A binder at this site has to cover greasy side chains while accommodating the charges that lie among them. The target, a tetratricopeptide repeat domain protein from Synechococcales, mixes leucines and valines with arginines, acids and glutamines across its helices and a neighbouring loop. All structures and binding effects here are computed, not measured, and may be mistaken.

Target sequence: MEAIRRDACLRNVRLEQLQEQIKRCDAVVEAFPDDPAPRNDRYLLHSLAGNDKAACQDLRQAAKLAKAIPAERLDPQLRSDLEVRQQLCDPAGPAGAPAP

Starting nanobody, numbered sequentially rather than by an antibody scheme: EVQLLESGGGEVQPGGSLRLSCAASGSTFLIIETSWYRQAPGKQREWVSTITSDGKIAYAESVKGRFTISRDNAKNTLYLQMSSLRAEDTAVYYCARMALDEDFDWEFGRYWGQGTLVTVKP

Predicted starting complex, target first:
Amino acid sequence: MEAIRRDACLRNVRLEQLQEQIKRCDAVVEAFPDDPAPRNDRYLLHSLAGNDKAACQDLRQAAKLAKAIPAERLDPQLRSDLEVRQQLCDPAGPAGAPAP
Amino acid sequence: EVQLLESGGGEVQPGGSLRLSCAASGSTFLIIETSWYRQAPGKQREWVSTITSDGKIAYAESVKGRFTISRDNAKNTLYLQMSSLRAEDTAVYYCARMALDEDFDWEFGRYWGQGTLVTVKP
Repeated sequence: MEAIRRDACLRNVRLEQLQEQIKRCDAVVEAFPDDPAPRNDRYLLHSLAGNDKAACQDLRQAAKLAKAIPAERLDPQLRSDLEVRQQLCDPAGPAGAPAP
Repeated sequence: EVQLLESGGGEVQPGGSLRLSCAASGSTFLIIETSWYRQAPGKQREWVSTITSDGKIAYAESVKGRFTISRDNAKNTLYLQMSSLRAEDTAVYYCARMALDEDFDWEFGRYWGQGTLVTVKP
């Protein structure tokens, strides 16, 4: 059995097999539990599946994990994705509230 | 293949306004998010604003209240209305799209335009 790839969540995605892709991504998240990136990826799969609660649970955990990573090692695009998705998951929250 | 073309950049005085446009053409994709980013000389690319396919909107803190994202689905065009411009807003502005090809032979993609320069002069 080959090693699990960190980037397997969003590779070869097919909508008719979305639930199978989510299961493959579950294995990635379990293999790399301290890495925010697989959870940020699973956010997209859950969002496509209409599982908004599960998507935002992944987003919140990914943001928590990202805080443990030194800023110079955190992927700038991942940082941006997390900022965007936090606002999308919590539009009424203090950090995401629109200015008057 | 999707192609993104930004326009509307130029030189403006502090406090001024500009409207950026991003026209999309090419293949049909399942669009998830459409966004504006910017990159000032010597700095990392910075997220500015996003609008989702279902109409949710988010803004970076540095532009809230000054910039407005919108789109015209009939024209397949994304807009960024910028007002109260400051020197720190000087950057190349990029349109980006997070999408999945309908054929799904490849991974999720973020697709980028070539950028349009905005210069806020003293």

Initially, the binder's CDR3 lies against the target's loop from L10 to L15 and reaches helical L44, L48 and D81. CDR1 meets target L15, L48 and R85, while CDR2 and the framework follow the stretch from P76 to L88. Each variant is compared with its parent, the best design so far.

For binding to the target, E107V with F108Y, both in CDR3, is predicted to be detrimental. Valine cannot keep the glutamate's salt bridge to target R11. Tyrosine still touches target L10 and L44, but loses V13, L48 and the backbone hydrogen bond to L10. Either mutation could be responsible.

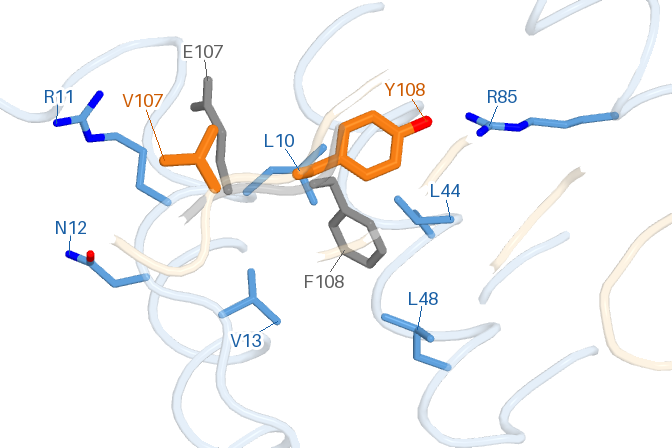
E107V and F108Y near target L10, R11, L44 and L48, with old side chains gray, new ones orange and target residues blue. The close-ups each come from a single predicted structure, whose polar contacts are dashed; only those that persist from model to model count as bonds in the text.

Relative to the parent, Y59K in CDR2 with R110K in CDR3 is expected to bind far worse. Position 59 keeps its backbone hydrogen bond to target Q87, and K110, like the arginine, rests against target Q77 and pairs with D81. The contacts do not explain the drop.

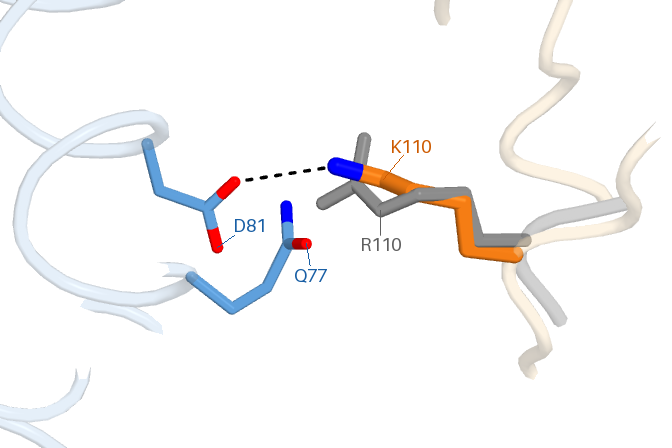
R110K beside target Q77 and D81.

If T52Q in CDR2 and F108R are introduced, modelled binding weakens. Glutamine preserves the contact with target L88, but arginine finds no stable partner where phenylalanine met target L10, V13, L44 and L48. A charge probably suits that hydrophobic patch poorly.

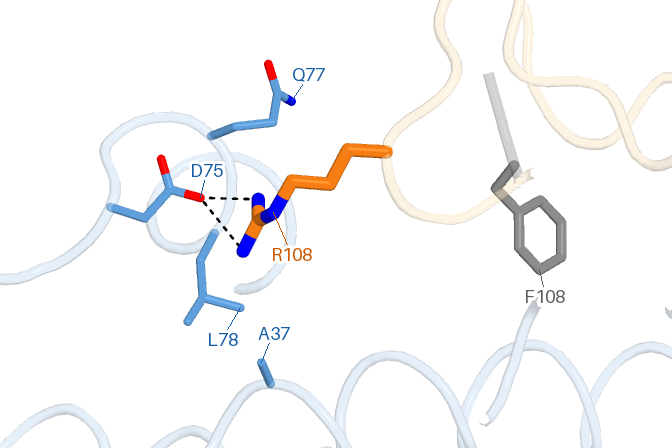
F108R, with the old binder laid onto the new pose, and target A37, D75, Q77 and L78.

Pairing E33Q in CDR1 with F108K makes the nanobody a far worse binder in the prediction. No reliable pose emerges, so the new contacts are unknown. Plausibly, it is costly to neutralize the partner of target R85 while also placing a charge among leucines.

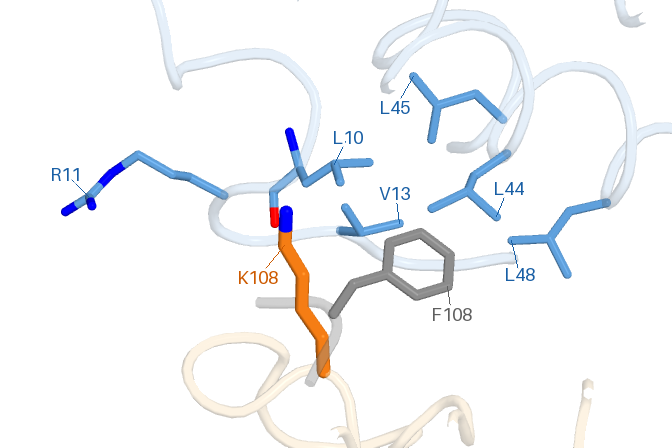
F108K, laid onto the parent's pose, near target L10, V13, L44 and L48.

The computed effect of T52Y with the CDR3 mutation F104W is detrimental. Tyrosine adds target V84 to the threonine's contact with L88, and neither aromatic residue at 104 settles against the target. The cause is unclear, but more contact is evidently no guarantee of improvement.

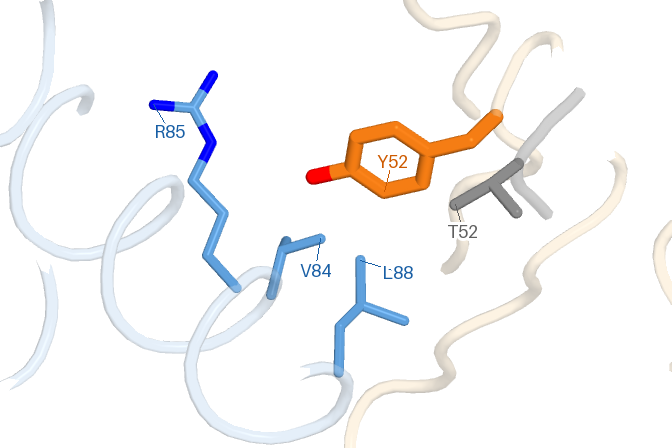
T52Y beside target V84, R85 and L88.

Relative to the parent, S53R in CDR2 with F108V is predicted to bind better, and both mutations are carried forward. Position 53 has no lasting contact before or after. Valine keeps the backbone hydrogen bond to target L10 and the packing against L10 and L44, while giving up V13 and L48. Meanwhile, binder F29 gains target L15 and binder I32 leaves L48. A compact, beta-branched residue may suit this backbone pairing, though its effect cannot be separated from that of S53R.

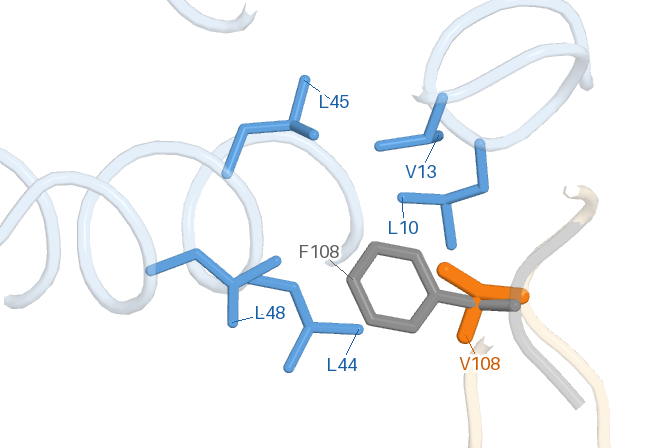
F108V among target L10, V13, L44 and L48.

If D105S and R110N enter CDR3 of this new parent, binding is expected to weaken. D105 only grazes target N12, so serine has little contact to lose. Asparagine at 110, short and neutral, forfeits the salt bridge to target D81 and scarcely reaches Q77, making it the likelier cause.

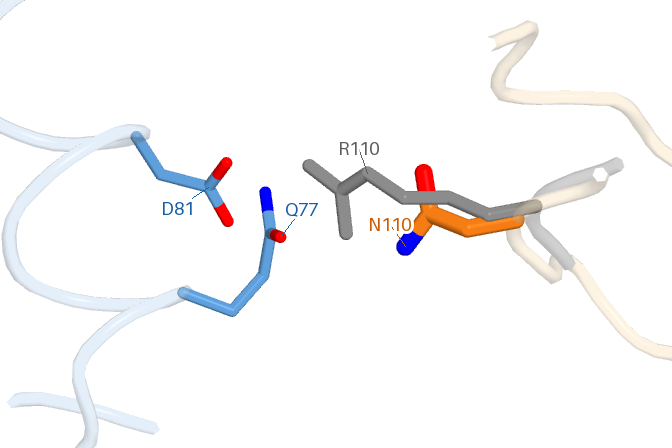
R110N beside target Q77 and D81.

E33M with Y59R makes the modelled nanobody bind worse. Methionine trades the salt bridge to target R85 for a glancing touch on L44. The bond from position 59 to target Q87 survives, as a backbone interaction can, so suspicion falls more on the missing acid.

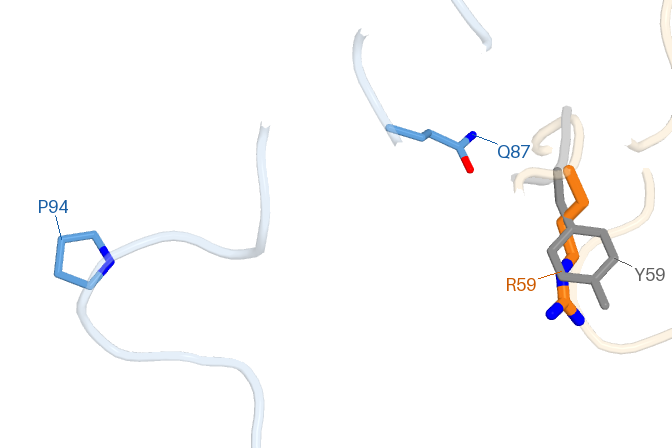
Y59R with target Q87 and P94.

For predicted binding, A58E in CDR2 with D105Y is strongly detrimental. Alanine sits against target V84 and Q87, whereas glutamate meets Q87 and L88, bringing a charge to a leucine. Binder Y59 also loses its bond to Q87, and binder W47 leaves target E83. Position 105 still only brushes target N12, which suggests the trouble lies at 58.

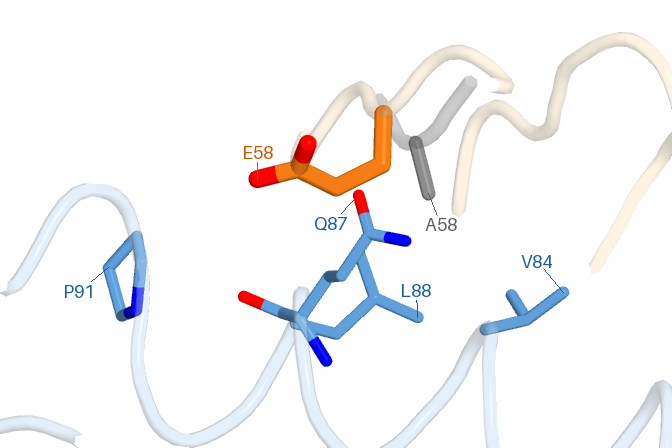
A58E near target V84, Q87 and L88.

Compared with the parent, A58V with E107D is computed to bind better, and both join S53R and F108V in the new parent. Valine shifts the packing from target V84 and Q87 to Q87 and L88, as glutamate does, but offers a nonpolar surface. The shorter acid at 107 retains the salt bridge to target R11 and adds a hydrogen bond to the backbone of N12. Framework Q44 also gains a hydrogen bond to target R79. Either mutation, or both, could supply the benefit.

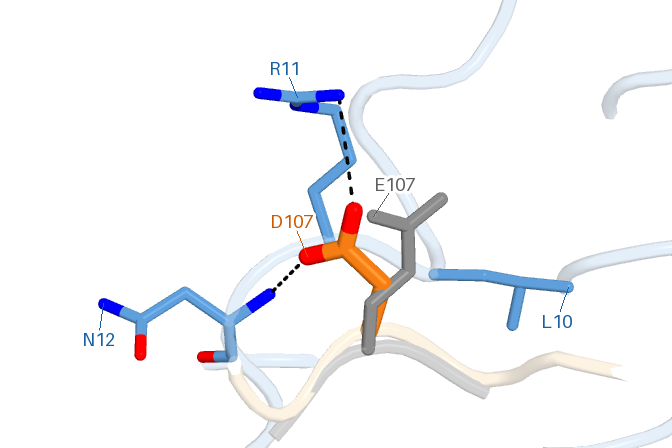
E107D beside target L10, R11 and N12.

If L30I in CDR1 and R110A are introduced, predicted binding falls sharply. Isoleucine touches target L15 just as leucine does, but alanine abandons target Q77 and D81. Contacts shift elsewhere too, yet the lost arginine seems the simplest explanation.

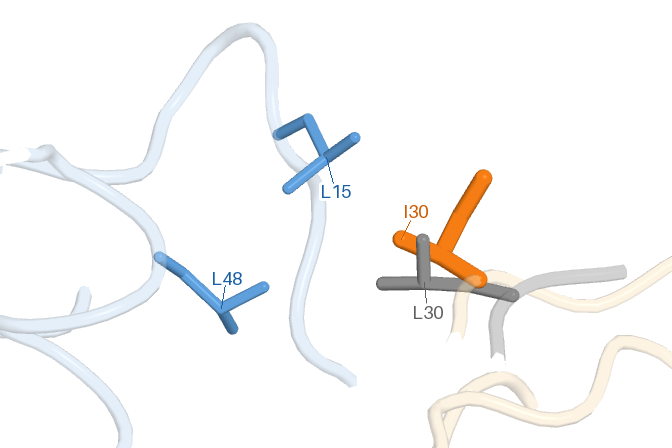
L30I with target L15 and L48.

The CDR3 pair L100F and V108M makes the binder worse in the model. Phenylalanine contacts target L10 and V13 instead of V13 and L15. Methionine keeps the packing and backbone bond with target L10 but loses L44. Both remain hydrophobic, so shape probably matters here as well.

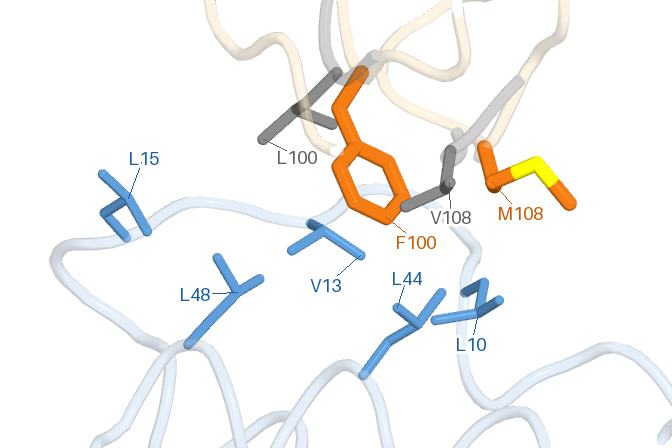
L100F and V108M among target L10, V13, L15 and L44.

For binding, V58K with M98W in CDR3 is predicted to be severely detrimental. Position 58 still meets target Q87 and L88, and 98 still meets L44. However, framework Y37, Q44 and W47 lose their respective contacts with target Q77, R79 and E83. The added charge or bulk may be nudging the framework out of place.

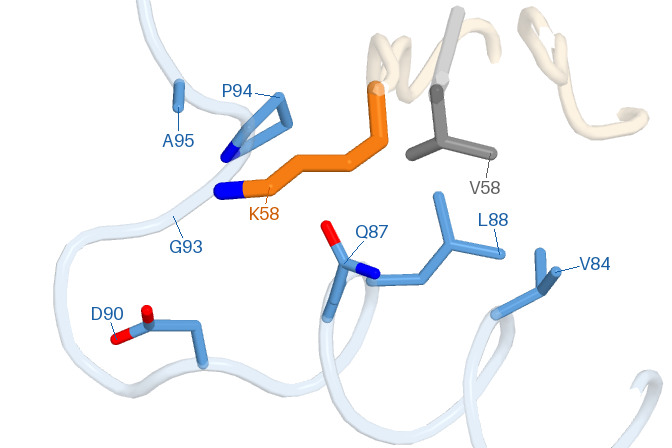
V58K near target V84, Q87 and L88.

Relative to the parent, I32V in CDR1 with Y59F is expected to bind worse. Valine keeps target L44 and adds L48, but phenylalanine loses the backbone hydrogen bond to target Q87, and binder W106 loses its backbone pairing with target N12. Removing a hydroxyl cannot directly delete a bond made by the main chain, so a shift in pose may be involved.

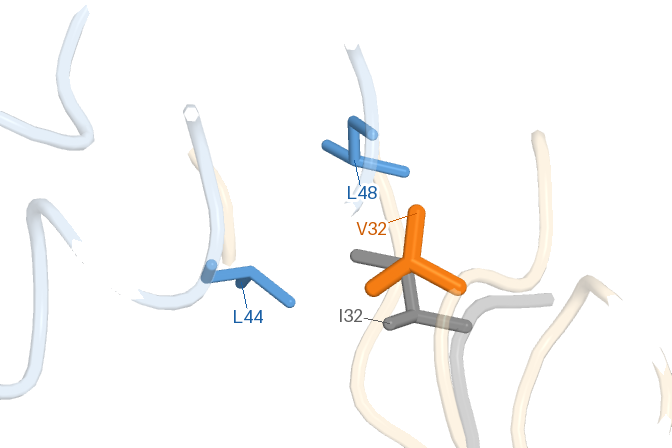
I32V beside target L44 and L48.

If D105Y and R110K are introduced, computed binding weakens greatly. Position 105 loses only a faint touch on target N12, and lysine retains target Q77 and D81, although binder Q44 loses its bond to target R79. These modest changes hardly account for the outcome.

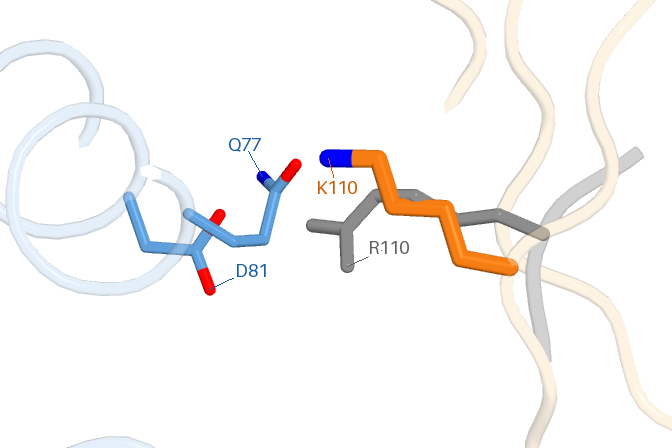
R110K with target Q77 and D81.

I32N with R110K makes the nanobody bind far worse, according to the prediction. Asparagine stays against target L44, putting a polar amide on a greasy surface. Lysine keeps target D81 but leaves Q77, and binder L30, Y37 and Q44 lose their hold on target L15, Q77 and R79. Arginine's broad, flat guanidinium may offer a geometry that lysine lacks, though R110K is never tested alone.

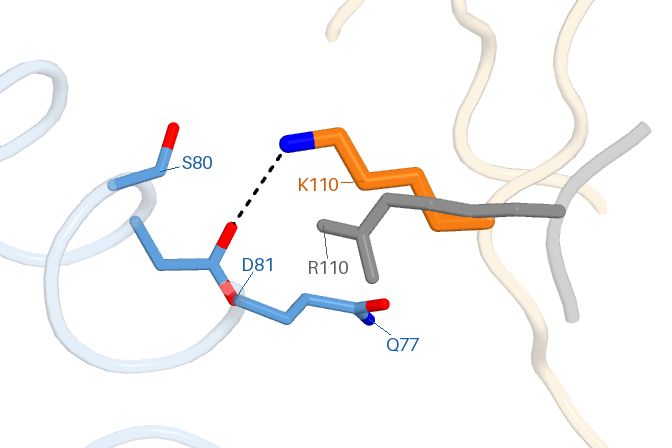
R110K near target Q77, S80 and D81.

The best design overall carries S53R, A58V, E107D and F108V. It is predicted to bind far better than the starting nanobody, with a confidently modelled interface.

Final sequence: EVQLLESGGGEVQPGGSLRLSCAASGSTFLIIETSWYRQAPGKQREWVSTITRDGKIVYAESVKGRFTISRDNAKNTLYLQMSSLRAEDTAVYYCARMALDEDFDWDVGRYWGQGTLVTVKP

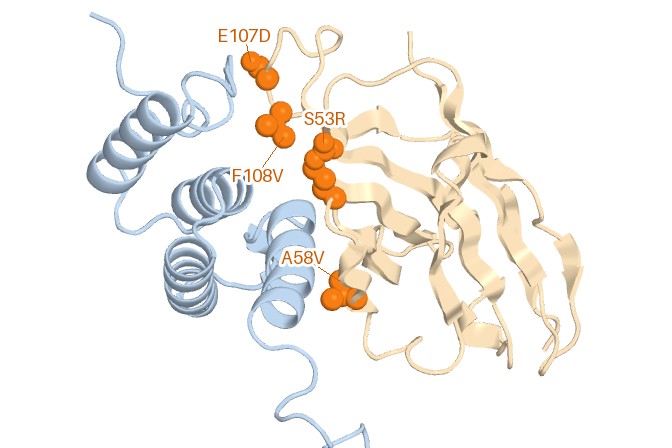
The final complex, with the target pale blue, the binder pale orange and the side chains of S53R, A58V, E107D and F108V as orange spheres.

Against this target, the predictions favor a CDR3 that pairs backbone to backbone with the loop, through binder W106 at target N12 and V13, and binder V108 at L10. They favor a compact hydrophobic residue at 108, an acid at 107 facing target R11, and arginine at 110 facing Q77 and D81. Every variant that replaces this arginine fares worse, even when the charge is kept.

Elsewhere, they favor a small nonpolar residue at 58 against target Q87 and L88, and moderately sized hydrophobic residues at 30, 32, 98 and 100 covering V13, L15 and L44. Binder Y37, Q44 and Y59 supply hydrogen bonds along the helix, while W47, T50, T52 and K56 add packing. Variants that remove binder E33 also fare worse, although its salt bridge is absent from the final model.

The changes to avoid, bearing in mind that mutations always come in pairs here, are charges at 58 or 108, loss of the acid at 107, any replacement of R110, and large aromatic residues at 52, 98 or 100.